User: An aspartate sits on a strand among several lysines, in the site of interest on a response regulator from unclassified Desulfobacteraceae. I want to follow a nanobody's design against this protein, numbering each chain sequentially rather than by an antibody scheme.

The target is MKKIKVMLVDDEEEFVTTLSERIKMRNFSSSVAFNGEQALQIVNDQVPDIMILDLKMPGIDGMEVLRRVKKAYPKVQVIILTGHGSEKDKKEALSLGAFGYLQKPVQIDELIRHIVKAHGAVADDT

The starting nanobody is DVQLVESGGGLVQPGGSLRLSCAASESISSFQFMAWYRQGPGEQRELVAVIFSDGTTFYADSVKGRFTISRDNAKNMVYLLMSNLRPEDTAVYYCNRDVRSPWGQGTQVTVSS

Structure prediction before any mutation:
């Protein structure tokens, strides 16, 4: 059975692993990356439908991941999930093509609703 | 590709009710979820309601308490029961599934006095 592929990118390993398990419990496919470099590598191997992306990470930060992913894979829907974002960061992320911008902590039901909304918003044969 | 056909729209007064139907060309029992979306003139398509295979549902805040999504796996049907309709609910309504199928023509709902 095909599942919506959700990729989670966050350097807080325990948080992202726990969130991944909760998403899998809702019958999504879930993969994780703990930094931007790993995320970009994984995307090239298995293009996700949805990326949940933290902004503040060492090395390649989330804004740069967003920029590269939307350029190379414009149908991938990116939802920012961050604990330390500013209004400037939110405006920049949305201008780069992020579908949504969420502040930690987030309830799992709210995140799932955003995932389904983003999936349905992909430009296609309309 | 799964074909999805929406029906049940129409013109209704504020406070009225409609039931929309979505007929699928294949068995829906294996779909992870089915969802209703709507699109007003010049607007982006927005999520209205979703039902998962385990029966769990979610609704947009604007329709909570007024709309109910349901499914009948035996008939390959998904429904959206809309009550207490408002002018802002006016839109073309579409259904779709977890692995996105081509959008159907939708069904027009117009709420006007």

Model: Every structure and effect on binding here is computed, judged from a predicted interface rather than measured. The starting nanobody has no reliable pose on the target.

User: What does round one's swap, D98G in the nanobody's CDR3, do?

Model: It is predicted to improve binding and becomes the running best. A pose emerges, with G98 grazing target I4. Shedding a charge or freeing the backbone may help the loop settle.

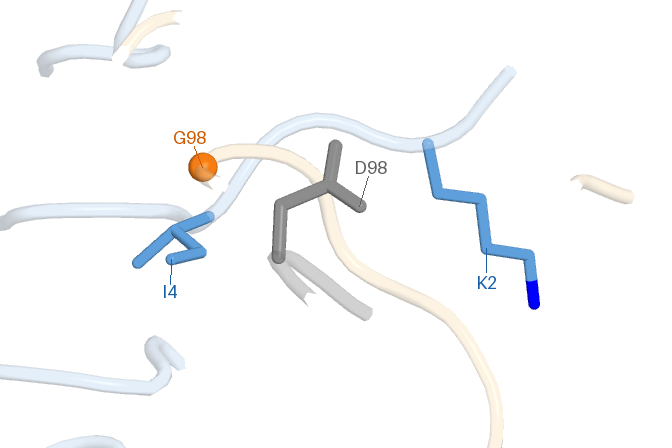
D98G near target K2 and I4, with the old side chain gray, the new one orange and target residues blue. In every panel, a dashed line is a polar contact in that particular model; only those that persist from model to model count as bonds in the text.

User: Next door in CDR3, what about V99N?

Model: Predicted binding is much weaker. V99 lightly touches target M1, K2 and I4, while the asparagine variant has no dependable pose. A polar amide may suit these largely greasy neighbors poorly.

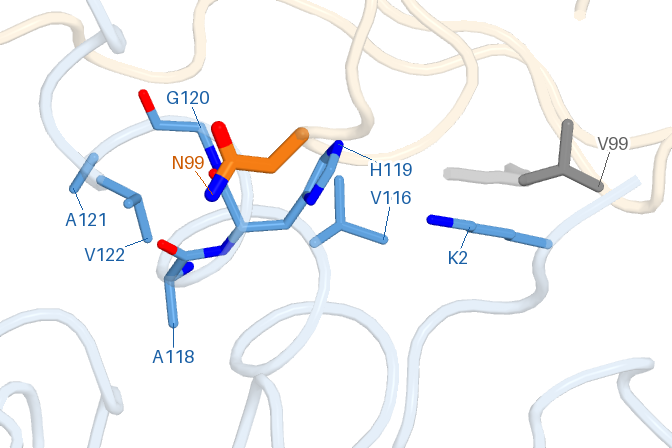
V99N overlaid on the earlier pose, near target K2, V116 and H119.

User: And G98M/R100H, both in CDR3?

Model: The pair is predicted to be very harmful, leaving the pose uncertain. R100 forms a salt bridge with target D49, packs against it and K3, and hydrogen bonds to K2 backbone to backbone, despite the like charge of target K5 nearby. Shorter, mostly neutral histidine probably cannot keep that bridge, though methionine's bulk near target I4 may also matter.

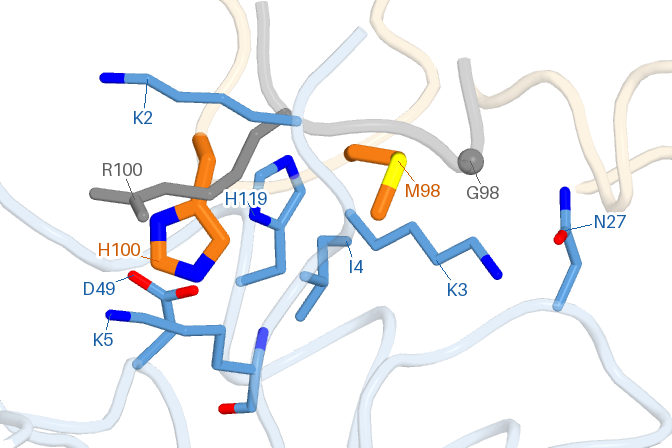
G98M/R100H overlaid on the earlier pose, near target K2, I4 and D49.

User: How does E26W/R100M fare?

Model: It is expected to be a far weaker binder, with no trustworthy pose. Nanobody E26, in CDR1, has no lasting target contact to lose. Methionine is long like arginine but has no charge to offer target D49, a plausible cause that this pair cannot isolate.

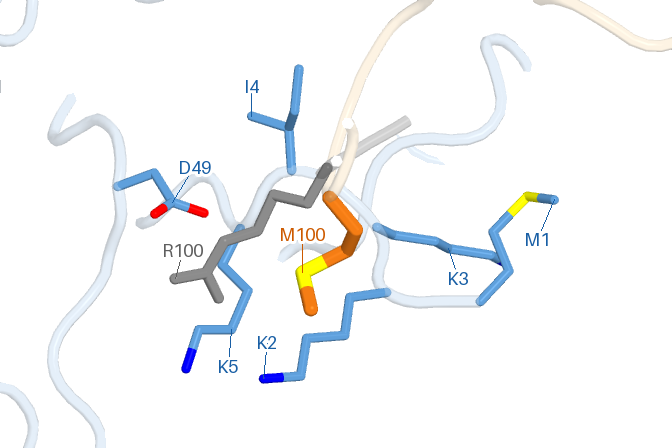
R100M overlaid on the earlier pose, near target K2, K3 and D49.

User: What about R100V alone?

Model: That is predicted to impair binding, and the pose becomes unreliable. Valine has a backbone to offer target K2 but cannot form a salt bridge with D49, suggesting that arginine's side chain itself matters.

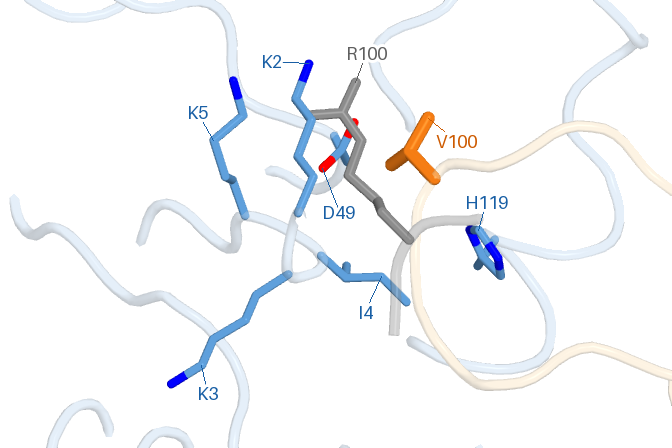
R100V near target K2, K5 and D49.

User: What happens with R97Y/G98L in CDR3?

Model: The combination is computed to be strongly unfavorable. R97 skims target M1 and H119, and G98 skims I4, but the variant cannot be placed with confidence. Such light contacts do not explain the loss or identify the swap responsible.

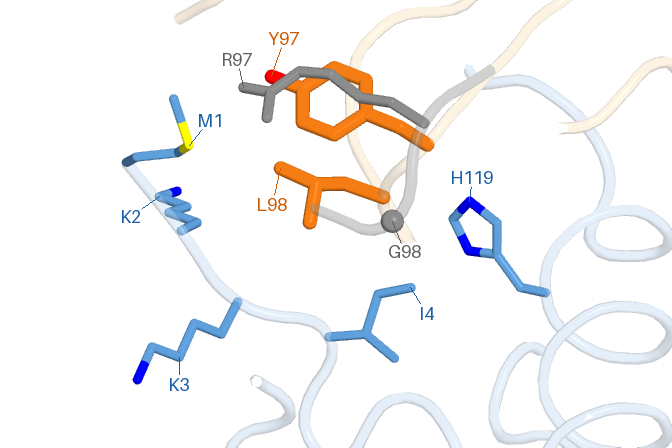
R97Y/G98L overlaid on the earlier pose, near target M1, I4 and H119.

User: And F33I/R100E?

Model: Predicted binding is far weaker, with no settled pose. F33, in CDR1, rests against target F28 and V116, and isoleucine gives up its aromatic face. Glutamate also puts a negative charge where arginine pairs with target D49. Either could hurt.

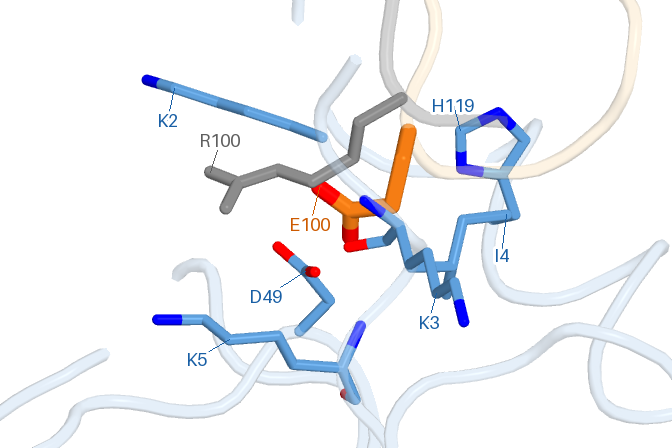
R100E overlaid on the earlier pose, near target K2, K5 and D49.

User: What does F33W/G98E do?

Model: It is predicted to improve binding greatly and is the new running best. W33 keeps the packing against target F28 and V116 and adds I4, so the larger ring appears to cover more of this hydrophobic patch. E98 lies against target N27 and hydrogen bonds to it, where glycine only grazes I4. Elsewhere, nanobody F52 gains packing with target R26, while nanobody N96 loses a hydrogen bond to H119. Neither swap can take the credit alone.

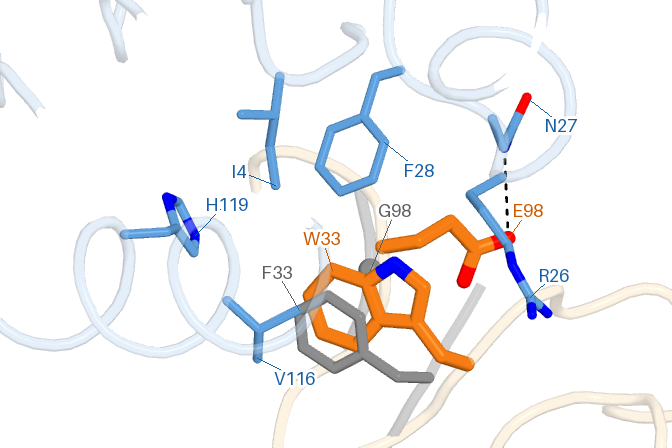
F33W/G98E near target I4, N27, F28 and V116.

User: From there, what about A35D/R100L?

Model: This is predicted to be very harmful, and no clear pose remains. A35, in CDR1, just reaches target V116, an awkward neighbor for a charged aspartate. R100 now packs against target K2, I4 and D49, and leucine cannot replace its salt bridge. Both swaps may contribute.

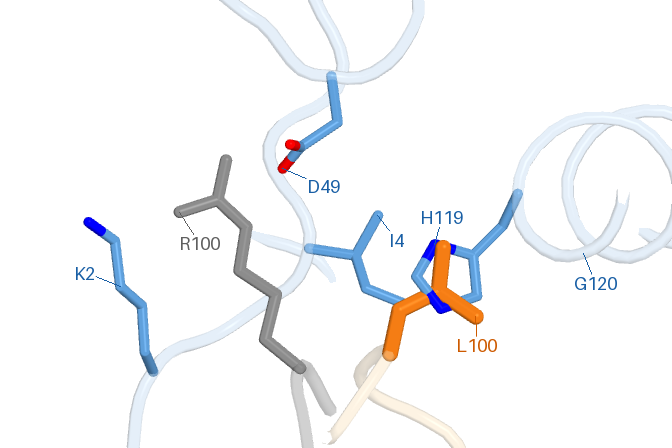
R100L overlaid on the earlier pose, near target K2, I4 and D49.

User: How about Q32D/W33I in CDR1?

Model: Expect a much weaker binder, as the prediction yields no reliable pose. Q32 lies against target R26 and N27, and aspartate may be too short to do so, despite a charge that complements R26. Isoleucine probably covers less of target I4, F28 and V116 than tryptophan does.

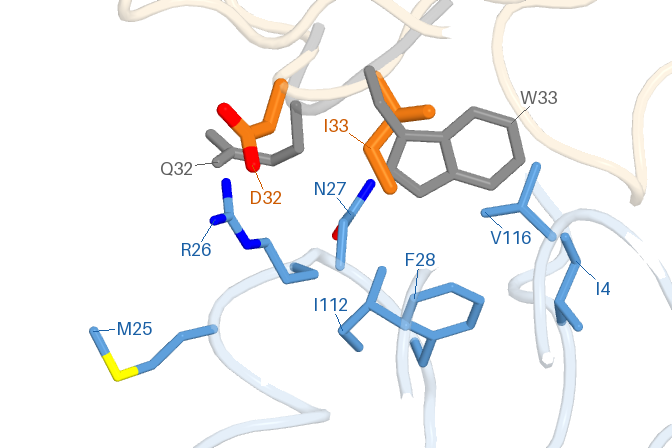
Q32D/W33I overlaid on the earlier pose, near target R26, N27, F28 and V116.

User: And F58R/R97Q?

Model: Together they are computed to be highly unfavorable, leaving the placement in doubt. F58, in CDR2, packs against target R113, so an arginine there could face repulsion. R97 only brushes target M1 and I4, and glutamine's share of the loss is unclear.

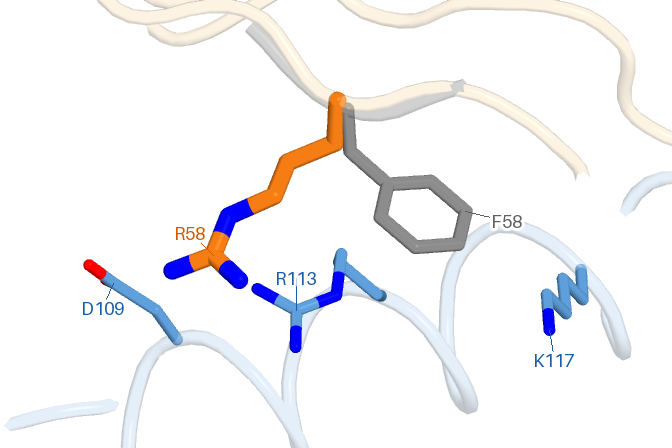
F58R overlaid on the earlier pose, near target D109, R113 and K117.

User: What does A35V do?

Model: It is predicted to impair binding severely, with no convincing pose. Alanine makes only glancing contact with target V116. Valine is hydrophobic too, so its branched bulk may be crowding the interface or the nanobody's own fold.

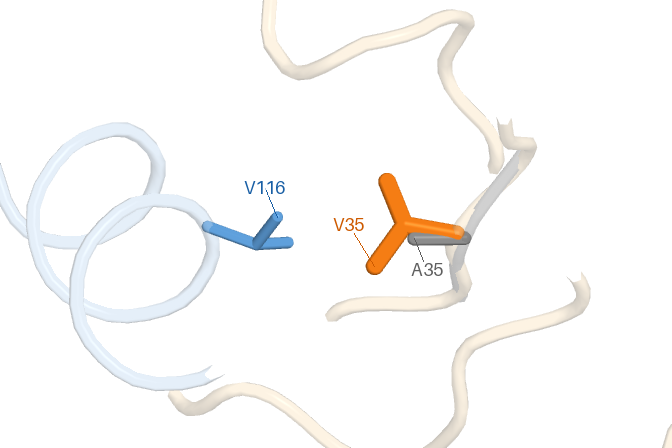
A35V overlaid on the earlier pose, near target V116.

User: What about W33F/R100Y?

Model: Predicted binding is much weaker, and the pose is uncertain. Phenylalanine offers target I4, F28 and V116 a smaller ring, though it is compatible with a pose in the earlier running best. Tyrosine lacks the charge to pair with target D49, as does every replacement tried for R100.

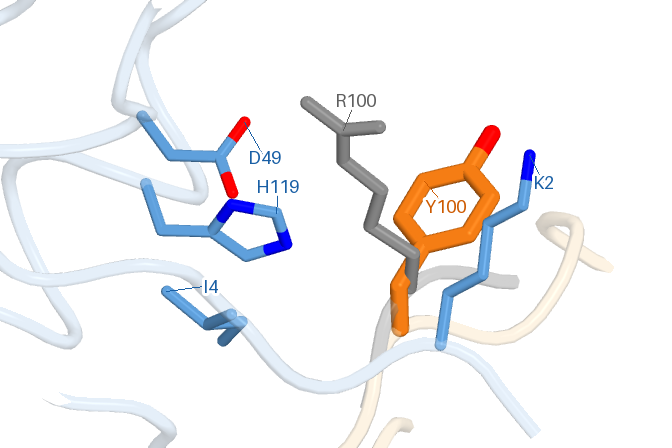
R100Y near target K2, I4 and D49.

User: And N96G/R97S in CDR3?

Model: The pair is predicted to be very helpful and takes over as the running best. Position 96 has no steady target contact before or after, and S97 brushes target I4 and H119 where arginine brushes M1 and I4. The clearer changes are in the framework: Y37 gains packing with target V116 and W103 with H119, while Q44 loses its packing with A121. Smaller residues may let this face sit closer to the target helix, though their separate effects are unknown.

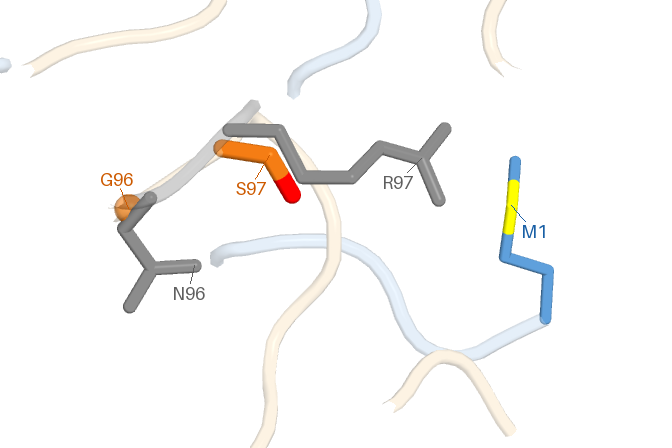
N96G/R97S near target M1.

User: What happens with S53T in CDR2?

Model: It is computed to be unfavorable. Serine lightly touches target R26, whereas threonine holds no steady contact. The added methyl may disturb the loop, but so faint a contact explains little.

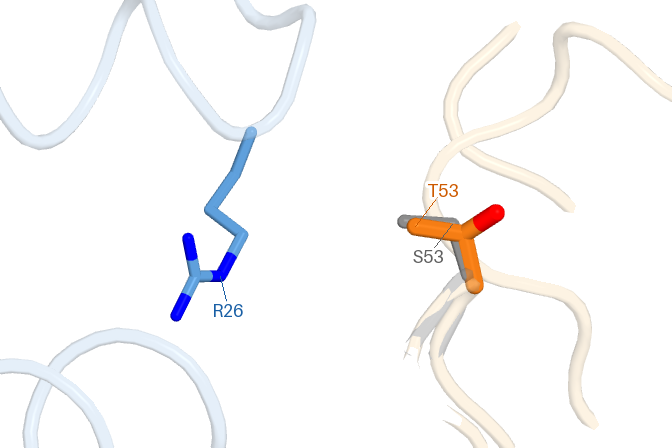
S53T near target R26.

User: How does S53V/F58I fare?

Model: It is expected to be a far weaker binder. Valine, branched like threonine, also loses touch with target R26. F58 packs against target R113 and K117, but isoleucine only skims D109 and R113, and nanobody F52 loses its packing with R26. New contacts, from nanobody V50 to target V116 and W103 to D124, apparently do not compensate. A flat ring may suit those long basic side chains better, though S53V could share the blame.

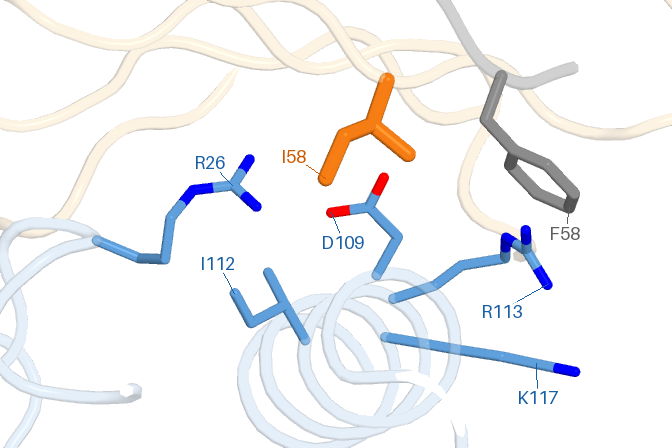
F58I near target D109, R113 and K117.

User: Which design is best overall?

Model: The one from round fourteen, which differs from the start by F33W/N96G/R97S/D98E. Its predicted binding is far stronger, and its modelled interface is confident.

Its sequence is DVQLVESGGGLVQPGGSLRLSCAASESISSFQWMAWYRQGPGEQRELVAVIFSDGTTFYADSVKGRFTISRDNAKNMVYLLMSNLRPEDTAVYYCGSEVRSPWGQGTQVTVSS

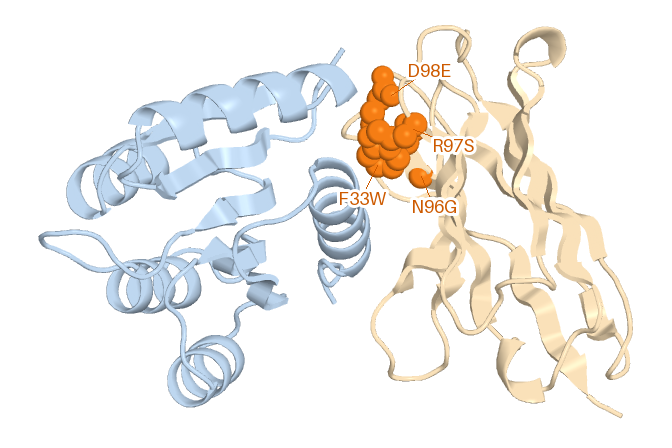
The final complex, with the target pale blue, the nanobody pale orange and side chains that differ from the start as orange spheres.

User: What does this target want from a binder?

Model: The predictions favor arginine at nanobody position 100, bridging to target D49 while its backbone bonds to K2. They favor a large aromatic at 33 over target I4, F28 and V116, together with glutamate at 98 reaching N27. Q32 lies against target R26 and N27, and hydrophobic V99 against M1. In CDR2, the rings of F52 and F58 pack against target R26 and I112, and R113 and K117, respectively.

The framework carries part of the modelled interface too, although no round tests it. Y37 and R45 hydrogen bond to the backbones of target V116 and G120, respectively, and R45 forms a salt bridge with D124. L47 packs against target V116 and K117, and W103 against H119 and G120.

Small residues are favored at nanobody positions 35 and 53, and as a pair at 96 and 97. The clearest things to avoid, judging from single swaps, are losing the arginine at 100, placing a polar amide at 99, and adding branched side chains at 35 or 53.